The starting design was a 121-residue nanobody (VHH), modelled against a RidA family protein from Alphaproteobacteria, with its binding loops spread over helices and loops of the target.

Target sequence: MRKNYLLGAIAGLAIATGAEAQWTRVGSGAVADAVEAKGVVDTLYISGITPAALDPAAPTVRGDTKTQTLNILKQLGDILKGQGYGYGDVVMLHVYLAADPAKGGKMDFAGMKEGYAQVFGTSNQPGKPARATVQVASLVDEGQLVEIAAVAVRTHKPR

Starting nanobody: QVQLVESGGGLVQAGGSLRLSCTASGYILFIFEMAWYRQAPGKERELVAAINIVDNTKYADSVKGRFTISRDNTKNTVSLQMDSLKPEDTAVYYCNAEALVRGGYVSEDFWGQGTQVTVSS

A model of the two together, with the target as the first chain:
């Protein structure tokens, strides 16, 4: 018979202040149904990011929708890091998809999801933002297939 | 057109360390992921570790805690630090890159020629 009963009485006191304590995420899917940030937070509004031109000799060439999504998400990571945020602090994504020529004039939603899934909901970064995804008639520059705007929040720390 | 050149393989005693390096060269527009695979005699090629453009990593269960993958964004170089090596780690190690090259629209996989790692007991 075991006699190690003492631990159960106090285990709750340490209270789980782990990395996931920043936000409440609703739902279990690939995107959050909602993300709630409680308390006093800093908020970062990130302008729509477009994919970089990859080849100076062919400046409209940016690869397919998956390539452009990952290009944008790398830029997002750099912006976040430069402001003291991480991908886990992103609470909302707005994804705008233009028709992909390789997809018969339709958006490549699967390609976008493939790029998104490399950044959000991974073992290294389990946080999932809320997300809206729509097809648009066009983006600003020729060859652009994706644009993503974001909102990030973090717990405000007084000086 | 695209070449992956591995280095750093060799013979090492069990418990020792090696650092593999791989540099991708050619007309590369975008690298999605770089990875190390290995193949021991009589076995299928298996993923050892991968790192993507946003620095998310994957590791085979057999190497977690012992191997560390990293990349140098400025040189298109991926490295594999292999610590606490075991005889079971003996294999040819292959560099892989998923990349978009000039003239391409979708990514392709590129492979190095492999470098031998031998861990003696």
């Amino acid at each position: 018979m075991r006699k190690n009963y003492l631990l159960g009485a106090i285990a709750g006191l340490a209270i789980a202040t782990g990395a996931e304590a920043q936000w409440t995420r609703v739902g279990s899917g690939a995107v959050a149904d909602a993300v709630e940030a409680k308390g006093v937070v800093d908020t970062l509004y990130i302008s729509g990011i477009t994919p970089a031109a990859l080849d100076p000799a062919a400046p409209t060439v940016r690869g397919d929708t998956k390539t452009q999504t990952l290009n944008i998400l790398k830029q997002l990571g750099d912006i976040l890091k430069g402001q003291g945020y991480g991908y886990g602090d992103v609470v909302m994504l707005h994804v705008y998809l233009a028709a992909d020529p390789a997809k018969g004039g339709k958006m490549d939603f699967a390609g976008m999801k493939e790029g998104y899934a490399q950044v959000f909901g991974t073992s290294n970064q389990p946080g999932k933002p809320a997300r809206a995804t729509v097809q648009v008639a066009s983006l600003v520059d020729e060859g652009q297939l994706v644009e993503i705007a974001a909102v990030a929040v973090r717990t405000h720390k007084p000086r | 057109q695209v070449q992956l050149v591995e280095s750093g393989g060799g013979l090492v005693q069990a418990g020792g360390s090696l650092r593999l390096s791989c540099t991708a060269s050619g007309y590369i527009l975008f690298i999605f992921e770089m990875a190390w695979y290995r193949q021991a005699p009589g076995k299928e090629r298996e993923l050892v570790a991968a790192i993507n453009i946003v620095d998310n990593t994957k590791y085979a269960d057999s190497v977690k805690g012992r191997f560390t993958i990293s990349r140098d964004n400025t040189k298109n170089t991926v490295s594999l630090q292999m610590d606490s090596l075991k005889p079971e780690d003996t294999a040819v190690y292959y560099c892989n890159a998923e990349a978009l090259v000039r003239g391409g629209y979708v990514s392709e996989d590129f492979w190095g020629q492999g470098t031998q790692v031998t861990v003696s007991s």

Numbering runs sequentially along each chain, without an antibody scheme. All structures and binding effects here were computed, and only experiments could confirm them.

From CDR1, L29, F30 and F32 covered a patch around target L54, T67 and L70. In CDR2, I53 and V54 lay against target K74, while N52, N56 and T57 made hydrogen bonds along the target's Q118 to N124 stretch. In CDR3, E98 and R102 formed salt bridges with target K66 and D55 respectively, and Y105 rested against target G63, D64 and A102.

## Variant 1: F30S/I53V/N56T/Y105N

Benchmarked against the starting design, F30S/I53V/N56T/Y105N ranked far lower for predicted binding. No reliable bound arrangement emerged. Binder F30 had covered target L54, T67, L70 and N71, and Y105 had hydrogen-bonded to target D64 and D100. Trading both rings for small polar groups plausibly removed too much surface, though no single swap could be blamed. The start remained the working design.

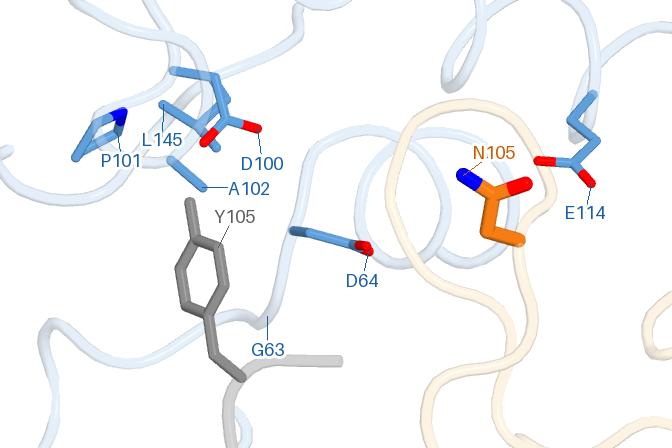
Y105N laid onto the earlier design's pose near target G63, D64 and D100, with the old side chain gray, the new one orange and target residues blue. Each close-up shows one of several predicted models, with close polar atoms joined by dashes; some don't hold up in repeat predictions, and the text doesn't count them.

## Variant 2: N56H/E98D

Against the working design, N56H/E98D was predicted to make a poorer binder. Histidine kept the hydrogen bond to target T122 but lost the one to the Q118 backbone, and binder I53 left target L70 and K74. The shorter D98 still paired with target K66, so the cost may have arisen in CDR2, although neither swap was tested alone.

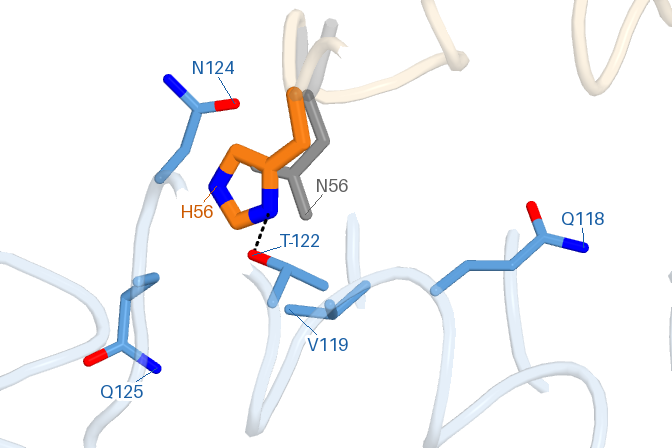
N56H beside target Q118, V119, T122 and N124.

## Variant 3: F30I

The F30I variant brought no real gain or loss in modelled binding, and F30 stayed. Isoleucine held on to target L54 but gave up T67, L70 and N71, suggesting that the ring's wider reach contributed little.

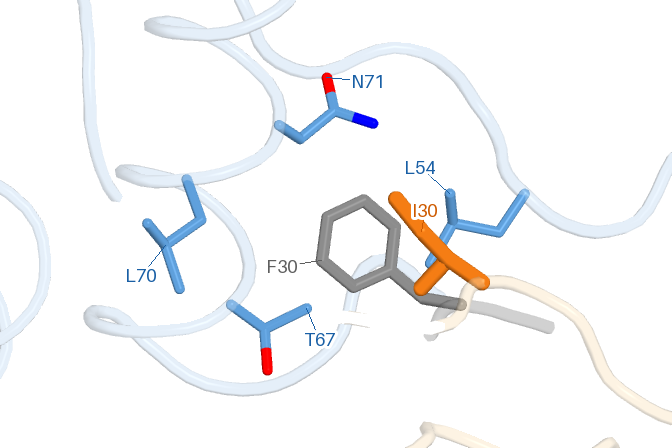
F30I with target L54, T67, L70 and N71.

## Variant 4: F32T

For this binder, F32T helped predicted binding, and it entered the working design. Phenylalanine had lain across target K66, T67 and L70, whereas threonine met only L70. Binder S107 gained a hydrogen bond to target T67, while Y105 lost contact with target A102. A smaller side chain may have given CDR3 room to settle against the helix.

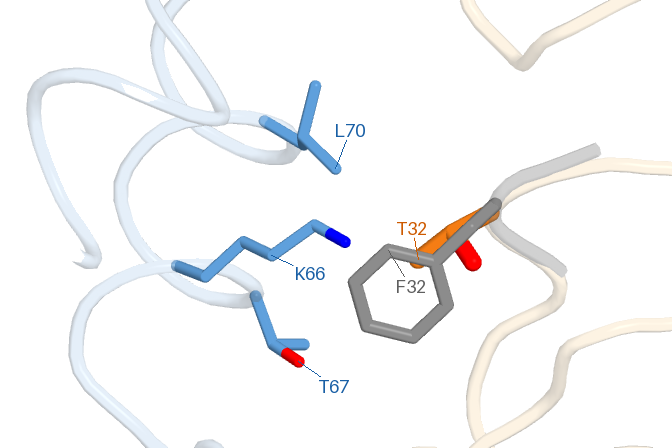
F32T facing target K66, T67 and L70.

## Variant 5: Y105E

For Y105E, computed binding to the target was lower. Glutamate only grazed target G63 and D64, losing the backbone hydrogen bond with D64 and the bond to D100. Besides removing the ring, the swap brought a negative charge toward these aspartates, which probably repelled it.

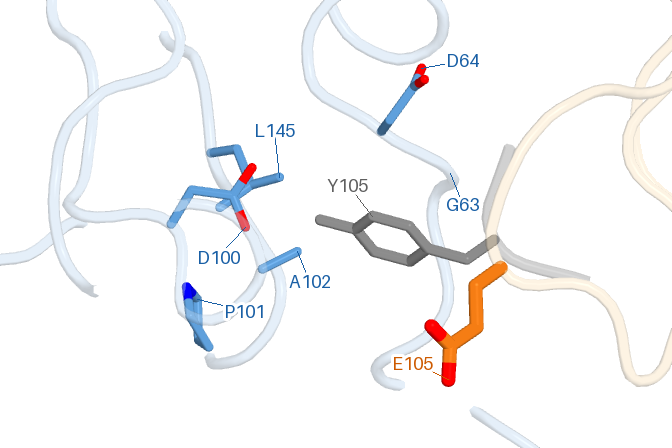
Y105E near target G63, D64 and D100.

## Variant 6: I53F/G104R

With I53F/G104R in place, the binder was predicted to fall far short of the working design. F53 met target L70 and K74 just as isoleucine had. G104 had brushed target V61, but arginine found no lasting partner, and binder N56 stopped resting against target T122. These modest changes hardly explain the drop, though crowding by the ring or loss of glycine's flexibility might.

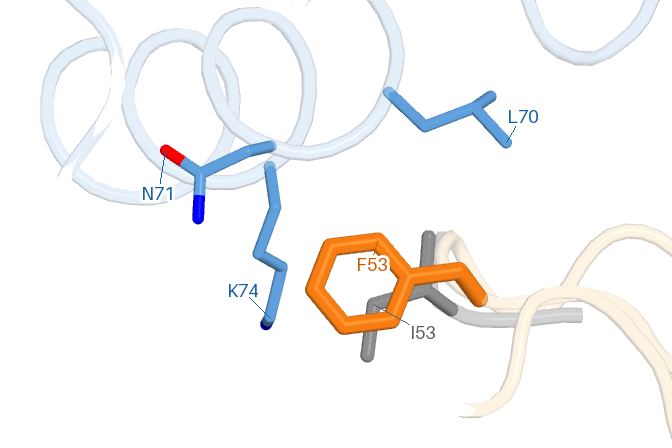
I53F beside target L70, N71 and K74.

## Variant 7: S107L

Compared with the working design, S107L ranked about equally for predicted binding and was not adopted. Serine's hydrogen bond to target T67 gave way to leucine lying against K66 and T67, and binder Y105 regained target A102. The added packing apparently just repaid the lost bond.

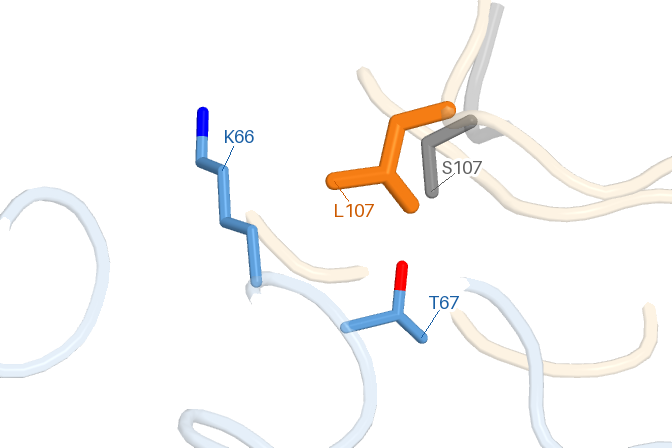
S107L with target K66 and T67.

## Variant 8: T57Y/V106S/S107L/E108T

T57Y/V106S/S107L/E108T was predicted to make a better binder, and all four swaps joined the working design. Y57 leaned on target N124, which threonine had by then only skimmed, and S106 turned a glancing contact with target D64 into a hydrogen bond, a natural pairing of hydroxyl and carboxylate. L107 again lay against target K66 and T67, while position 108 had no stable contact before or after. Since S107L alone had been neutral, the gain presumably needed at least one of its companions.

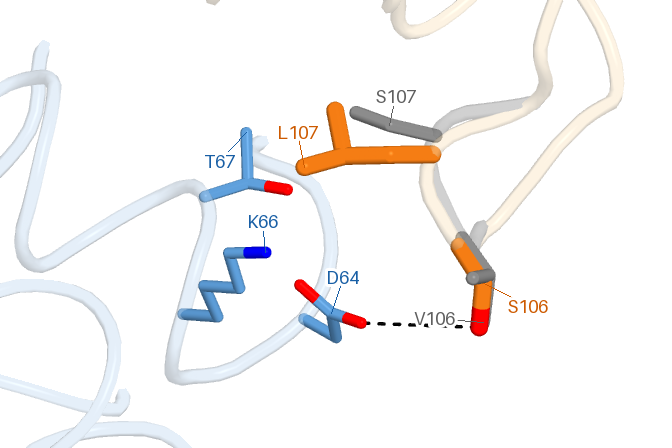
S107L and V106S alongside target D64, K66 and T67.

## Variant 9: T32Y/N56W

The T32Y/N56W variant bound worse in the model and was dropped. Y32 kept target L70 and added a hydrogen bond to Q118. W56 spread over target Y87, V119, T122, N124 and Q125, but forfeited asparagine's hydrogen bonds to Q118 and T122. Binder V54 and Y57 also lost target V119 and N124 respectively, so the extra bulk may have displaced useful neighbours.

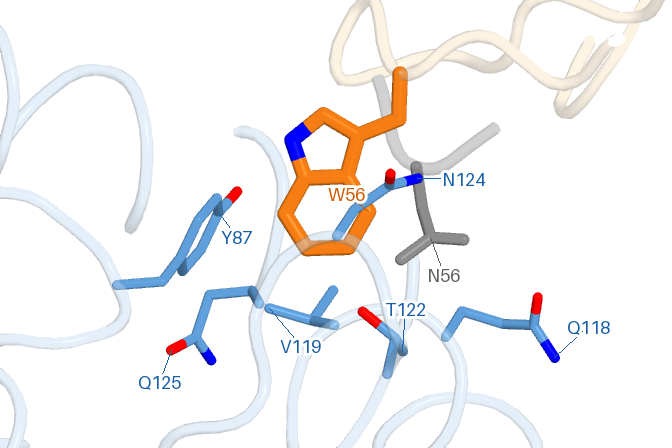
N56W among target Y87, Q118, V119, T122 and N124.

## Variant 10: Y105L

Y105L hindered predicted binding. Leucine made only faint contact with target G63 and D64, the hydrogen bonds to D64 and D100 vanished, and binder S106 lost its own bond to target D64. Hydrophobicity alone seemed insufficient here, perhaps because tyrosine also positioned the surrounding loop.

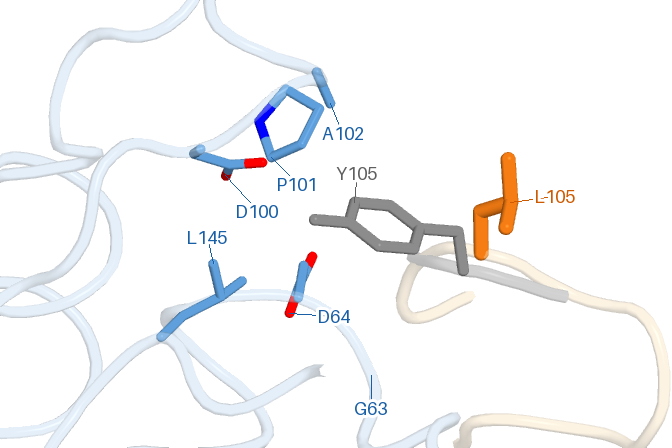
Y105L near target G63, D64, D100 and A102.

## Variant 11: L29R/F30R

For L29R/F30R, expected binding was far lower, and the nanobody could not be placed with confidence. Both original side chains had rested on target L54, with F30 also reaching L70. Although target D55 offered a nearby negative charge, paired arginines probably suited this largely nonpolar patch poorly.

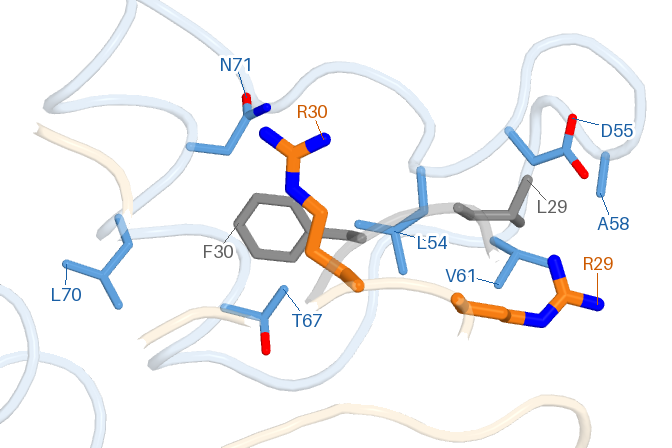
L29R and F30R with target L54, D55, T67 and L70.

## Variant 12: I53V

With I53V in place, the binder appeared to match the working design in computed binding, and I53 stayed. Isoleucine had by this stage engaged only target K74, while valine met both L70 and K74. The site seemed to tolerate a smaller aliphatic group without rewarding it.

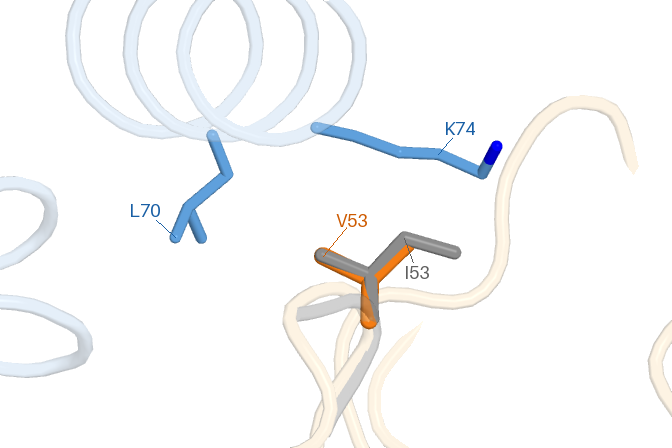
I53V facing target L70 and K74.

## Variant 13: I53Q/Y105F

Benchmarked against the working design, I53Q/Y105F ranked far lower for predicted binding. Q53 still lay against target K74. F105 preserved the backbone bond with target D64 and reached L145, but without a hydroxyl it lost the bond to D100. That loss, a polar amide near the target's nonpolar L70, or both could have been responsible.

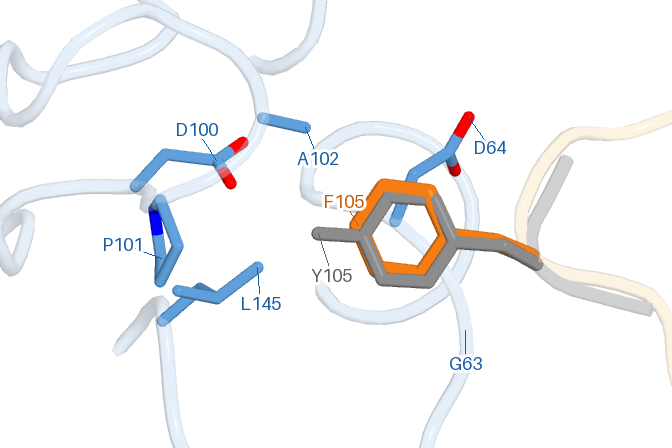
Y105F among target D64, D100, A102 and L145.

## Variant 14: F30L

F30L was predicted to leave binding essentially unchanged, and it was not carried forward. Leucine only brushed target L54 and T67, where phenylalanine had covered these along with L70 and N71. As with F30I, a nonpolar side chain seemed sufficient without being aromatic.

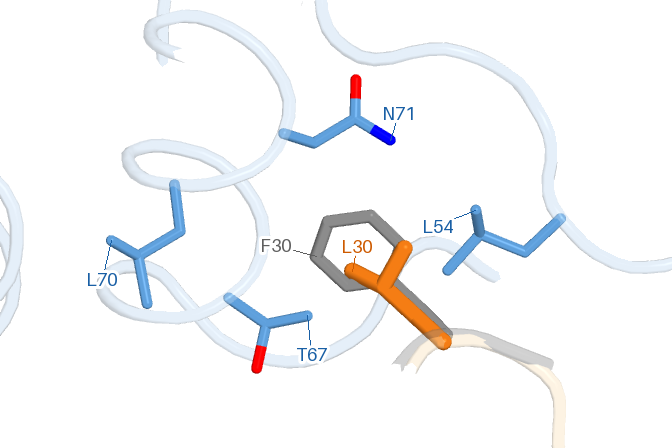
F30L beside target L54, T67, L70 and N71.

## Variant 15: I31L/I53L

The I31L/I53L variant was a keeper, with better modelled binding, and became the working design. L53 engaged target L70 as well as K74, while position 31 made no lasting contact in either form. Valine had also reached L70 without benefit, so leucine's particular shape or an indirect effect of L31 may have mattered.

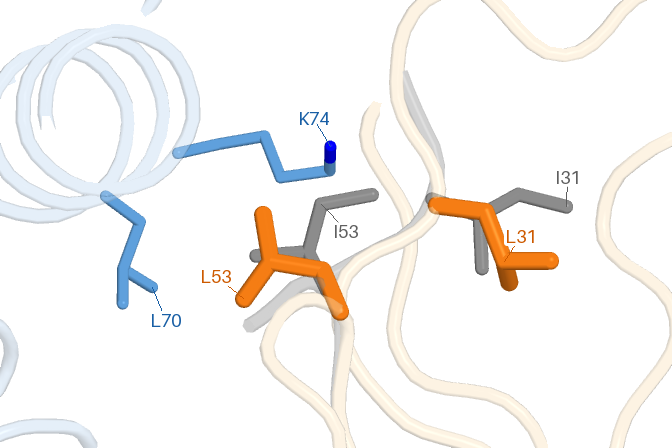
I53L and I31L with target L70 and K74.

## Variant 16: D55H/E98D

For this binder, D55H/E98D hindered computed binding. The backbone hydrogen bond from binder position 55 to target N124 faded to a slight touch, and D98 lost the salt bridge to target K66. Aspartate had managed that bridge in variant 2, so its shorter reach may have been marginal. Either loss could have contributed.

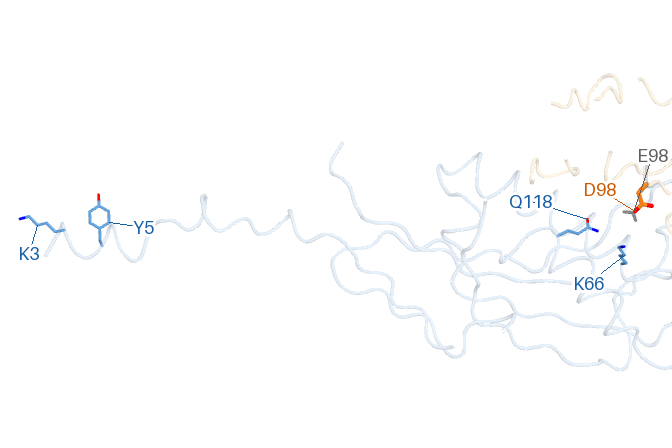
E98D with target K3, Y5, K66 and Q118.

## Variant 17: T32F/Y57T/S106V/L107S

For T32F/Y57T/S106V/L107S, predicted binding was far lower, with no trustworthy model of the complex. These swaps restored starting residues, removing side chains that had engaged target L70, N124, D64, K66 and T67. The result supported the earlier swaps as a group, though the contacts did not explain why the placement became uncertain.

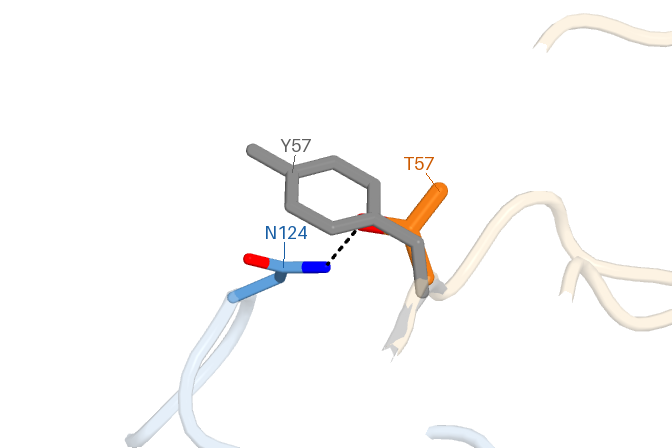
Y57T beside target N124.

## Variant 18: L100F/L107R

With L100F/L107R in place, the binder was predicted to underperform the working design by a wide margin, and no dependable pose emerged. Binder L100 had lightly touched target L54, G63 and T67, while L107 had rested on K66 and T67. Arginine may have been repelled by that lysine, or phenylalanine may have crowded the interface.

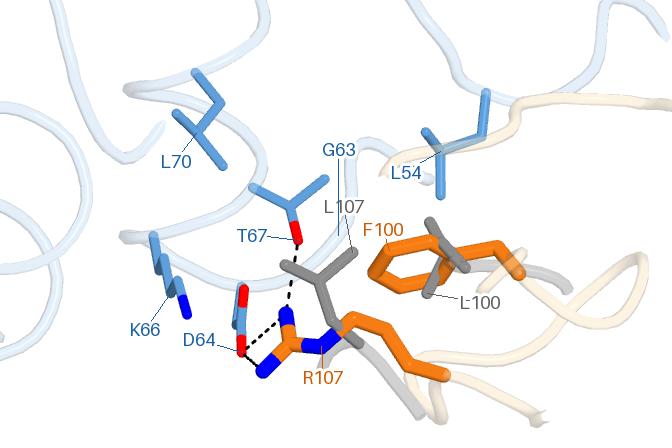
L107R and L100F near target L54, G63, K66 and T67.

## The final design and its lessons

The best design was variant 15, carrying I31L/F32T/I53L/T57Y/V106S/S107L/E108T. Its predicted binding was far better than the start's, and its interface was modelled with confidence.

Final nanobody: QVQLVESGGGLVQAGGSLRLSCTASGYILFLTEMAWYRQAPGKERELVAAINLVDNYKYADSVKGRFTISRDNTKNTVSLQMDSLKPEDTAVYYCNAEALVRGGYSLTDFWGQGTQVTVSS

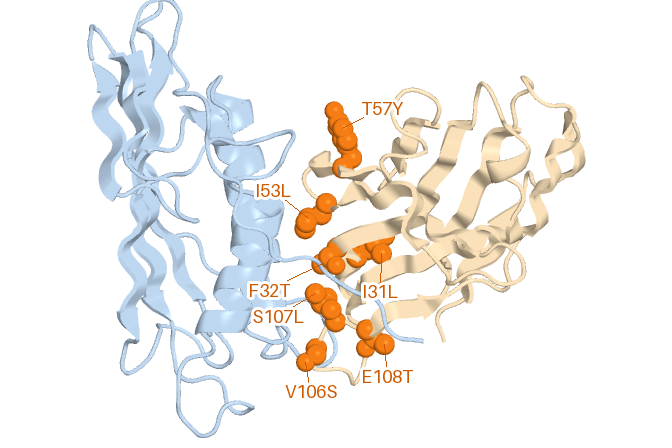
The whole final complex, with the target pale blue, the binder pale orange and side chains that differ from the start as orange spheres.

In CDR1, the predictions favored nonpolar side chains at 29 and 30 over target L54, with phenylalanine, isoleucine or leucine serving at 30, and a small threonine at 32. In CDR2, they favored aliphatic residues at 53 and 54 beside target K74, a compact hydrogen-bonding asparagine at 56 for target T122, and D55 and Y57 alongside target N124.

In CDR3, the clearest preference was for tyrosine at 105, with its ring against target G63 and D64 and its hydroxyl available to D100. The favored design also offered S106 to target D64, L107 to the neighbouring helix, and E98 and R102 as charge partners for target K66 and D55. Several of these preferences rested on grouped swaps, and binder positions 52, 54 and 102 were never varied.

The predictions argued most directly against replacing Y105 with an acidic or aliphatic residue. More tentatively, they favored avoiding arginine at binder positions 29, 30, 104 and 107, a shortened acid at 98, a polar residue at 53, and bulky rings at 32, 53 and 56.